Nanobody mutations against an alphaproteobacterial polyketide cyclase/dehydrase

Target sequence: MSEQRGADYAVIEIRGDVDRPVGEVWPIVGGFFDLDKWLGVPCVAQSGDGGIGSIRLVGDAIIEPMIGATQYSYTYAQTEGPMAPFFYHGTVACEGRGEARATIVYTLVYDQSSMDAQKRASERTRIEARFGGAIEAMKRAVLA

Starting nanobody: EVQLVESGGGLVQAGGSLRLSCVASGITGPLNFAAWYRQPPGNERDWVATIYDENTNYADSVKGRFTVSRDNAKNTLYLQMNSLEPEDTATYYCWDFDRPIWGQGTLVTVSS

A model of the two together, with the target as the first chain:
């Protein structure tokens, strides 16, 4: 049975190009506690200073710890919320495109093994729309 | 166009009950992840309750008195408010986390 095989992950990557270098982009978009700016949902620090191990409370109901970071990326999981049963994690990153330009990248990963085809399609559509909006908000903030 | 329309507000005496409804239109999927917020006169908007899948969460000030629920066949979110207090006076808004949009609000006034 497929339930013991794993590896039925959804990986959704949403990209937004900006005509600004990474060093200008990341300070604007890389704040772990700044999610309200991108998703229009309340977001407050539950603990931590925004680095690894920090916990954010999203929408007064979703609990997301930061579990990893690089110079221009951070990755978070969800321990409470609608995607927690699917071992969800997301990554916000900024990639250089030469010295003068960058791409903002938002990557969502989750285990869709328990979802039927209709649920898989509807979840992909929902996530692409939601985080596509986040990418557009980030681009606007960078270019403001 | 996606819209959220709240209804069911009104004037009620302390100790009374009201049931608010929020009807969503233009949504291509169910209201799986939704919330109620309220804005007391002259104050900031406060979280009241959240529902996602089969889970509900409540602000401490309303636990045991308010119940959030939904009917996905009707794209409707409900807030049952019991044992109302004057401090519950506010404009109540529903919120859909996936689109993020607010409704126009419905005013609840609780008189002593």
């Amino acid at each position: 049975m497929s339930e013991q095989r794993g590896a039925d992950y959804a990986v959704i990557e949403i990209r937004g190009d900006v005509d600004r270098p990474v060093g200008e982009v990341w300070p604007i978009v890389g704040g772990f506690f700044d999610l309200d700016k991108w998703l229009g949902v309340p977001c407050v620090a539950q603990s931590g200073d925004g680095g690894i191990g920090s916990i954010r409370l999203v929408g007064d109901a979703i609990i997301e710890p930061m579990i990893g970071a690089t110079q221009y990326s951070y990755t978070y999981a969800q321990t409470e919320g609608p995607m927690a049963p699917f071992f969800y994690h997301g990554t916000v990153a900024c990639e250089g495109r030469g010295e003068a330009r960058a791409t903002i990248v938002y990557t969502l990963v989750y285990d869709q093994s328990s979802m039927d085809a209709q649920k898989r399609a509807s979840e992909r559509t929902r996530i692409e729309a939601r985080f596509g909006g986040a990418i557009e908000a980030m681009k606007r903030a960078v270019l403001a | 166009e996606v819209q959220l329309v709240e209804s069911g507000g009104g004037l009620v005496q302390a100790g009374g009950s009201l049931r608010l409804s929020c009807v969503a239109s233009g949504i291509t999927g169910p209201l799986n992840f939704a919330a109620w917020y309220r804005q007391p006169p002259g104050n900031e908007r406060d979280w009241v309750a959240t529902i996602y899948d089969e889970n509900t969460n409540y602000a401490d000030s309303v636990k045991g008195r308010f119940t959030v629920s939904r009917d996905n066949a009707k794209n409707t979110l409900y807030l049952q408010m019991n044992s109302l207090e004057p401090e519950d006076t506010a404009t109540y808004y529903c919120w859909d986390f996936d689109r993020p949009i607010w409704g126009q609000g419905t005013l609840v006034t609780v008189s002593s």

The site on the target combined strand residues Ala61 and Ile62, loops around Val41, Asp60 and Pro82, and the helical residues Arg126 and Arg130. The nanobody met it with all three CDRs and its framework residues Tyr37 and Trp47. Numbering is sequential along each chain, not by an antibody scheme.

All structures and binding changes were computed, not measured in the lab. Each mutant was made from the best nanobody so far, the baseline, and compared with it.

The first mutant combined F33W and Y52H. Binder Phe33 in CDR1 had rested on target Ile62 and Pro82, and Tyr52 in CDR2 on target Gly81 and Pro82. The predicted effect was unfavorable for binding. No reliable pose emerged, so contacts could not explain the loss.

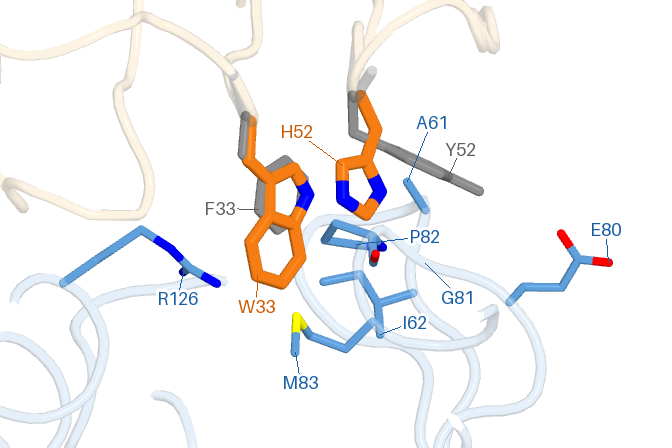
F33W and Y52H laid onto the baseline pose near target Ile62, Gly81 and Pro82, with old side chains gray, new ones orange and target residues blue. Here and below, any dashes link polar atoms that lie close in one sampled model; the text goes by what most predictions agree on, which may be fewer bonds.

Next came N32Y and F97W. Binder Asn32 in CDR1 had no steady partner, while Phe97 in CDR3 touched target Val41 and Gly59 and made a backbone hydrogen bond to Arg130. My read of the prediction was a probable gain in affinity, and both mutations entered the baseline. Tyr32 now lay against target Arg126, while Trp97 kept the hydrogen bond but not the old packing. A ring against the long arginine side chain may have helped, though neither mutation was tested alone.

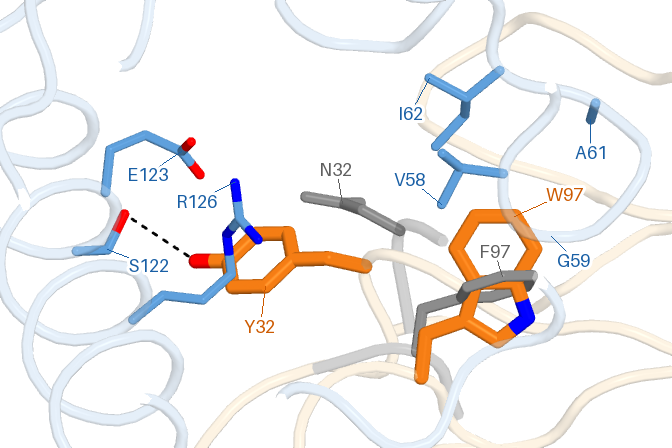
N32Y and F97W with target Val58, Gly59, Ile62 and Arg126.

Y32D and Y52I replaced that ring on target Arg126 along with binder Tyr52, which sat on target Gly81 and Pro82 and now hydrogen-bonded to the Gly81 backbone. The mutant was predicted to bind less strongly than the baseline. Its placement was uncertain, but losing two aromatic contacts was a plausible cause.

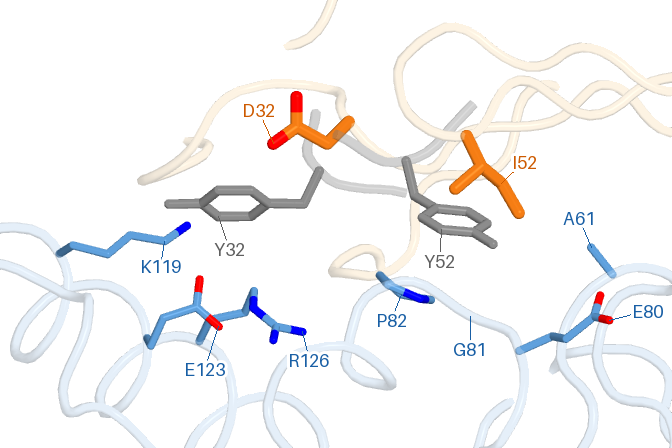
Y32D and Y52I with target Gly81, Pro82 and Arg126.

F33Y and A34M changed binder Phe33, on target Ile62 and Pro82, and its neighbor Ala34, which had no stable contact. Modelled affinity was roughly maintained, and the baseline stood. Tyr33 kept the same partners and Met34 found none, consistent with little change. Binder Tyr32 also reached target Pro82, and binder Trp97 reached target Val58, without evident benefit.

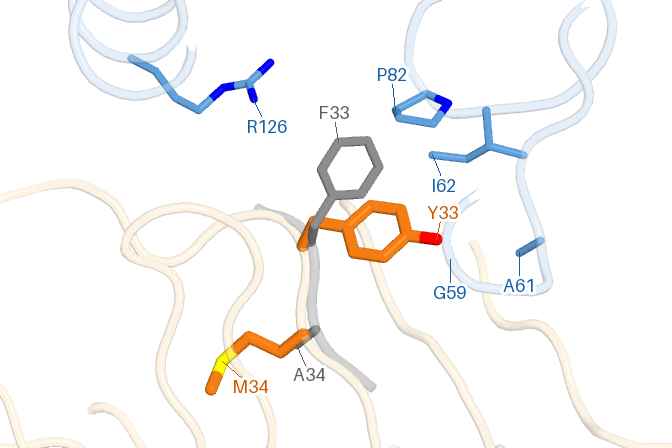
F33Y and A34M with target Ile62 and Pro82.

F33W and D98N altered the same phenylalanine and binder Asp98 in CDR3, which lay against target Arg126, formed a salt bridge with it and made a backbone hydrogen bond to Arg130. The computation suggested greatly weakened binding. There was no dependable pose to inspect. Removing the charge opposite Arg126 may have cost binding, as may the bulk of tryptophan, since both mutants carrying F33W had fared worse.

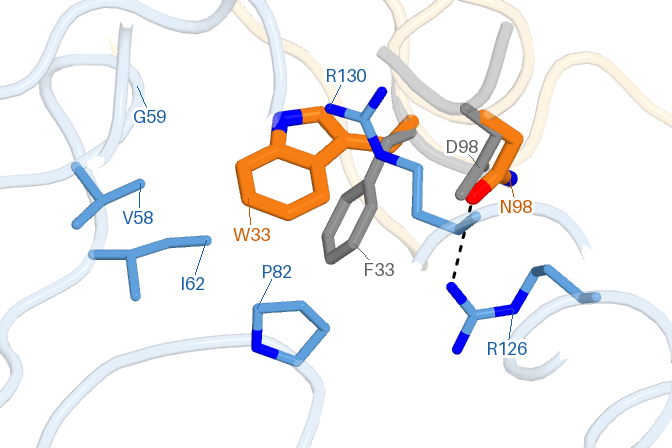
F33W and D98N with target Ile62, Pro82, Arg126 and Arg130.

I logged Y52K with P100D. Binder Tyr52 had held the target's Gly81–Pro82 loop, while Pro100 in CDR3 only grazed target Leu39, Gly40 and Arg130. Predicted affinity worsened. The complex was too uncertain to read, but lysine lacks tyrosine's flat face, and replacing proline could have loosened CDR3.

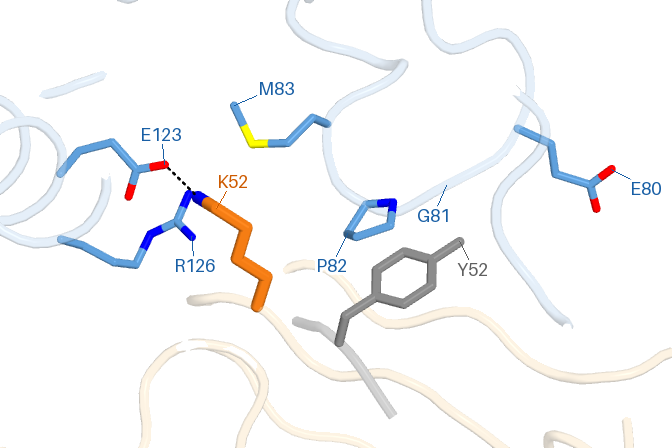
Y52K with target Glu80, Gly81 and Pro82.

Y32L and Y52G exchanged the binder tyrosines on target Arg126 and the Gly81–Pro82 loop. The computed effect on binding was unfavorable. No new contacts could be trusted. Glycine left no side chain to cover the loop, a possible cause that could not be separated from the leucine's effect.

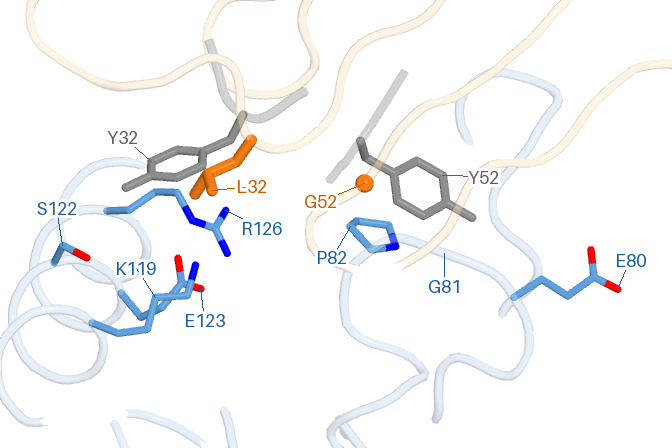
Y32L and Y52G with target Gly81, Pro82 and Arg126.

Y52N and W95S changed the tyrosine on that loop and binder Trp95 in CDR3, which leaned on target Val41. I read the prediction as a large loss in affinity. The nanobody could not be placed with confidence. Small polar residues probably could not replace two broad rings on separate parts of the site.

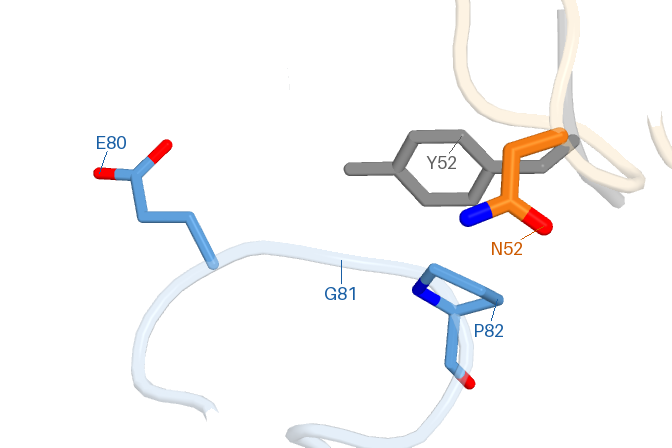
Y52N laid onto the baseline pose, with target Glu80, Gly81 and Pro82.

N57K came alone, in CDR2, where binder Asn57 had just brushed target Ala61. This mutant was predicted to bind more strongly and became the baseline. Lys57 lay along Ala61 and formed a salt bridge with target Glu80. Lysine likely suited the spot because its long hydrocarbon stem could cover the alanine while carrying a positive charge to the acid.

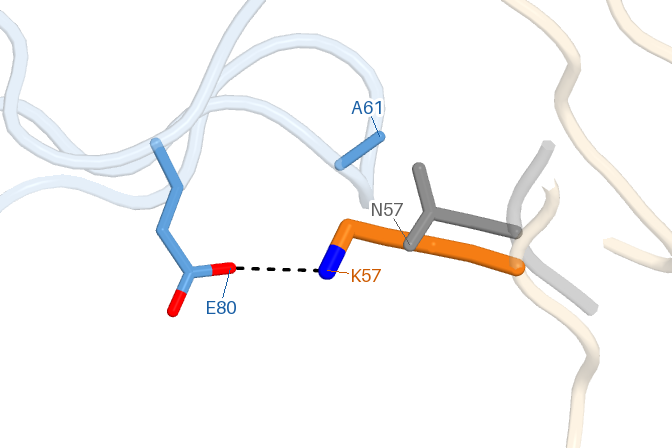
N57K with target Ala61 and Glu80.

T50L and R99Q changed binder Thr50 in CDR2, which touched target Ala61, and binder Arg99 in CDR3, which had no steady target partner. Modelled affinity decreased sharply from the baseline. Leu50 still touched Ala61 and Gln99 still lacked a partner, so the contacts did not explain the drop.

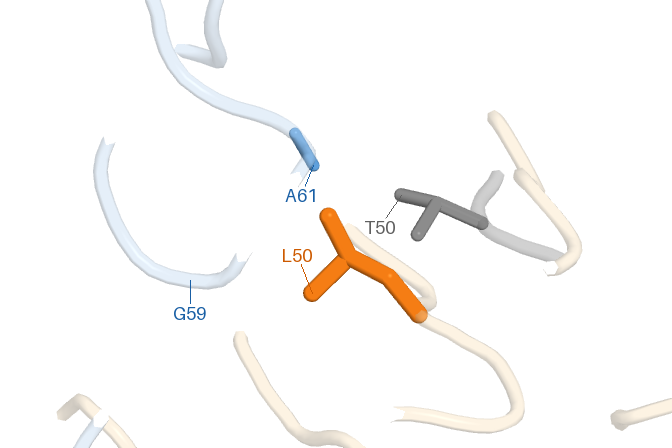
T50L with target Gly59 and Ala61.

F33M and K57N replaced the binder's ring on target Ile62 and Pro82 and its lysine on target Ala61 and Glu80. The prediction pointed to much weaker binding. Met33 kept only Pro82, and Asn57 merely skimmed target Gly81. The pose shifted: binder Tyr37 traded its hydrogen bond to target Asp60 for one to the Gly59 backbone, and binder Thr50 and Tyr52 lost their packing against target Ala61 and Gly81, respectively. Losing the ring and the salt bridge together probably unseated CDR2.

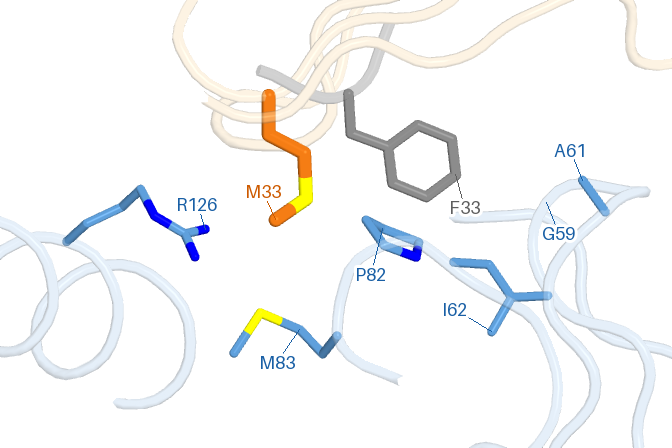
F33M with target Ile62 and Pro82.

I logged Y32F with F33Y. In this baseline, binder Tyr32 made only glancing contact with target Lys119, and Phe33 remained on target Ile62 and Pro82. Predicted affinity improved, and both mutations were carried forward. Phe32 nestled against target Pro82, Met83 and Arg126. Tyr33 kept the ring contacts and added hydrogen bonds to the backbone of target Gly59 and Ala61, although binder Pro100 lost contact with target Arg130. F33Y had made no clear difference alongside A34M, so the gain may have come from the more hydrophobic Phe32 or from the pair acting together.

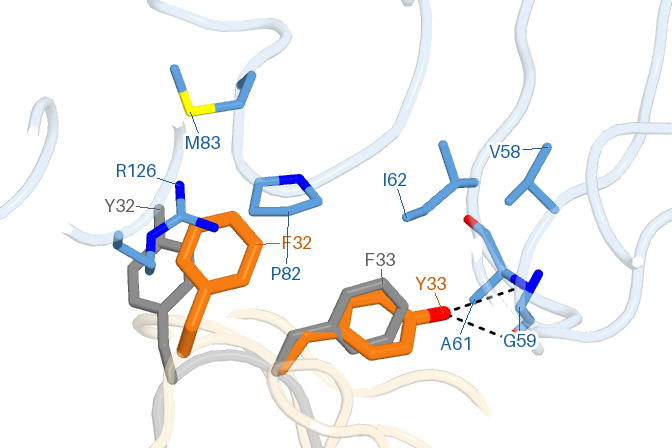
Y32F and F33Y with target Gly59, Ala61, Pro82, Met83 and Arg126.

G29I and P100L changed binder Gly29 in CDR1, which had no lasting contact, and Pro100, now against target Gly40. The expected effect was unfavorable for binding. Ile29 reached target Thr125 and Arg126, and Leu100 reached target Leu39, Gly133 and Ala134. However, binder Phe32 lost target Met83, and binder Tyr33 lost its hydrogen bonds. The added bulk seemed to gain contacts at the rim at the expense of better ones in the center.

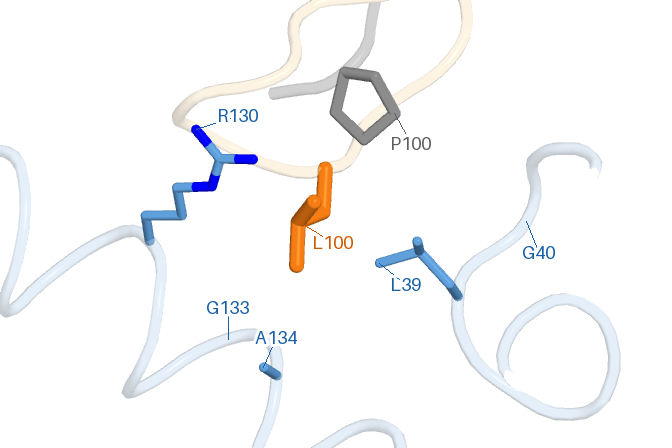
P100L with target Leu39, Gly40, Gly133 and Ala134.

F32Q and W97D replaced binder Phe32, on target Pro82, Met83 and Arg126, and binder Trp97. By now that tryptophan covered target Leu39, Val41, Val58 and Ile62 while keeping its backbone bond to Arg130. My read was a large loss in predicted affinity. No credible pose resulted, but a charged aspartate would likely suit that hydrophobic patch poorly, and glutamine may have added to the cost.

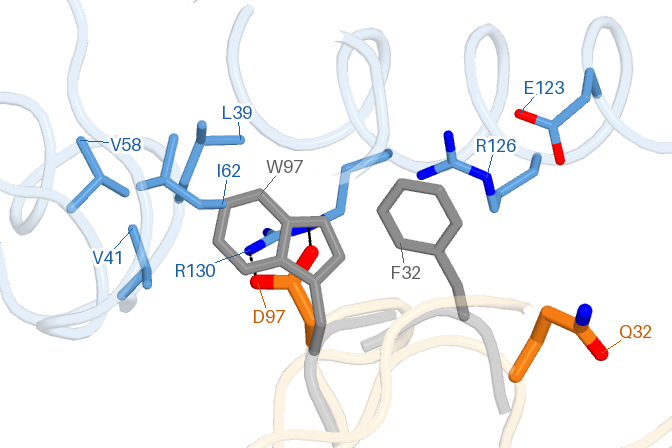
F32Q and W97D with target Leu39, Val41, Val58, Ile62 and Arg126.

F32H and K57S changed the same phenylalanine and the binder lysine on target Ala61 and Glu80. The mutant was computed to bind far less strongly than the baseline. His32 retained only target Arg126, and Ser57 had no steady partner. The nanobody shifted, and its Tyr33 lost target Ile62 and the bonds to Gly59 and Ala61. Weaker hydrophobic packing and the missing salt bridge may both have contributed.

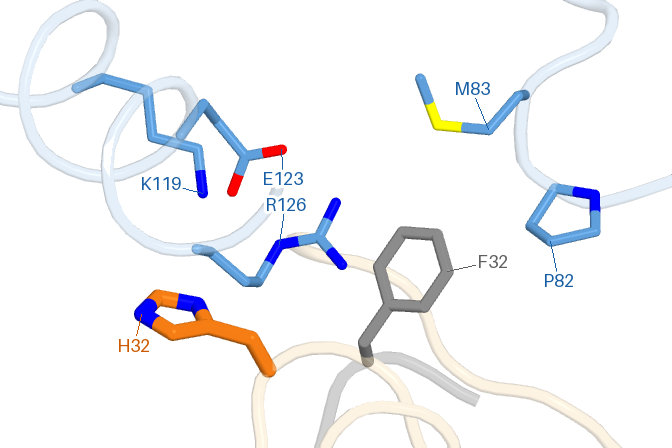
F32H with target Pro82, Met83 and Arg126.

The best design overall carried N32F, F33Y, N57K and F97W relative to the start. It was predicted to bind far better than the starting nanobody, with moderate confidence in the modelled interface.

Final sequence: EVQLVESGGGLVQAGGSLRLSCVASGITGPLFYAAWYRQPPGNERDWVATIYDENTKYADSVKGRFTVSRDNAKNTLYLQMNSLEPEDTATYYCWDWDRPIWGQGTLVTVSS

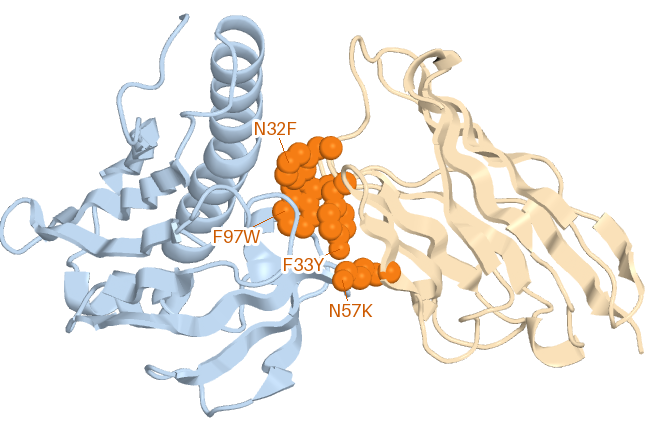
The final complex, with the target pale blue, the binder pale orange and the side chains changed from the start as orange spheres.

For this target, the predictions favored a largely aromatic binder face: Phe32 against target Pro82, Met83 and Arg126, Trp95 on target Val41, and Trp97 over target Leu39, Val41, Val58 and Ile62. At binder positions 33 and 52 they favored tyrosines, which combined packing on target Pro82 with hydrogen bonds to the target backbone. They also favored complementary charges, with binder Lys57 opposite target Glu80 and binder Asp98 opposite target Arg126. Binder Tyr37 and Trp47 flanked target Asp60 but were never varied.

The predictions argued against trading the rings for small, polar or charged residues, removing either salt bridge, or adding bulk such as Ile29, Trp33, Leu50 or Leu100 to the binder. Only N57K was tested alone, so the other preferences were inferred from paired mutations.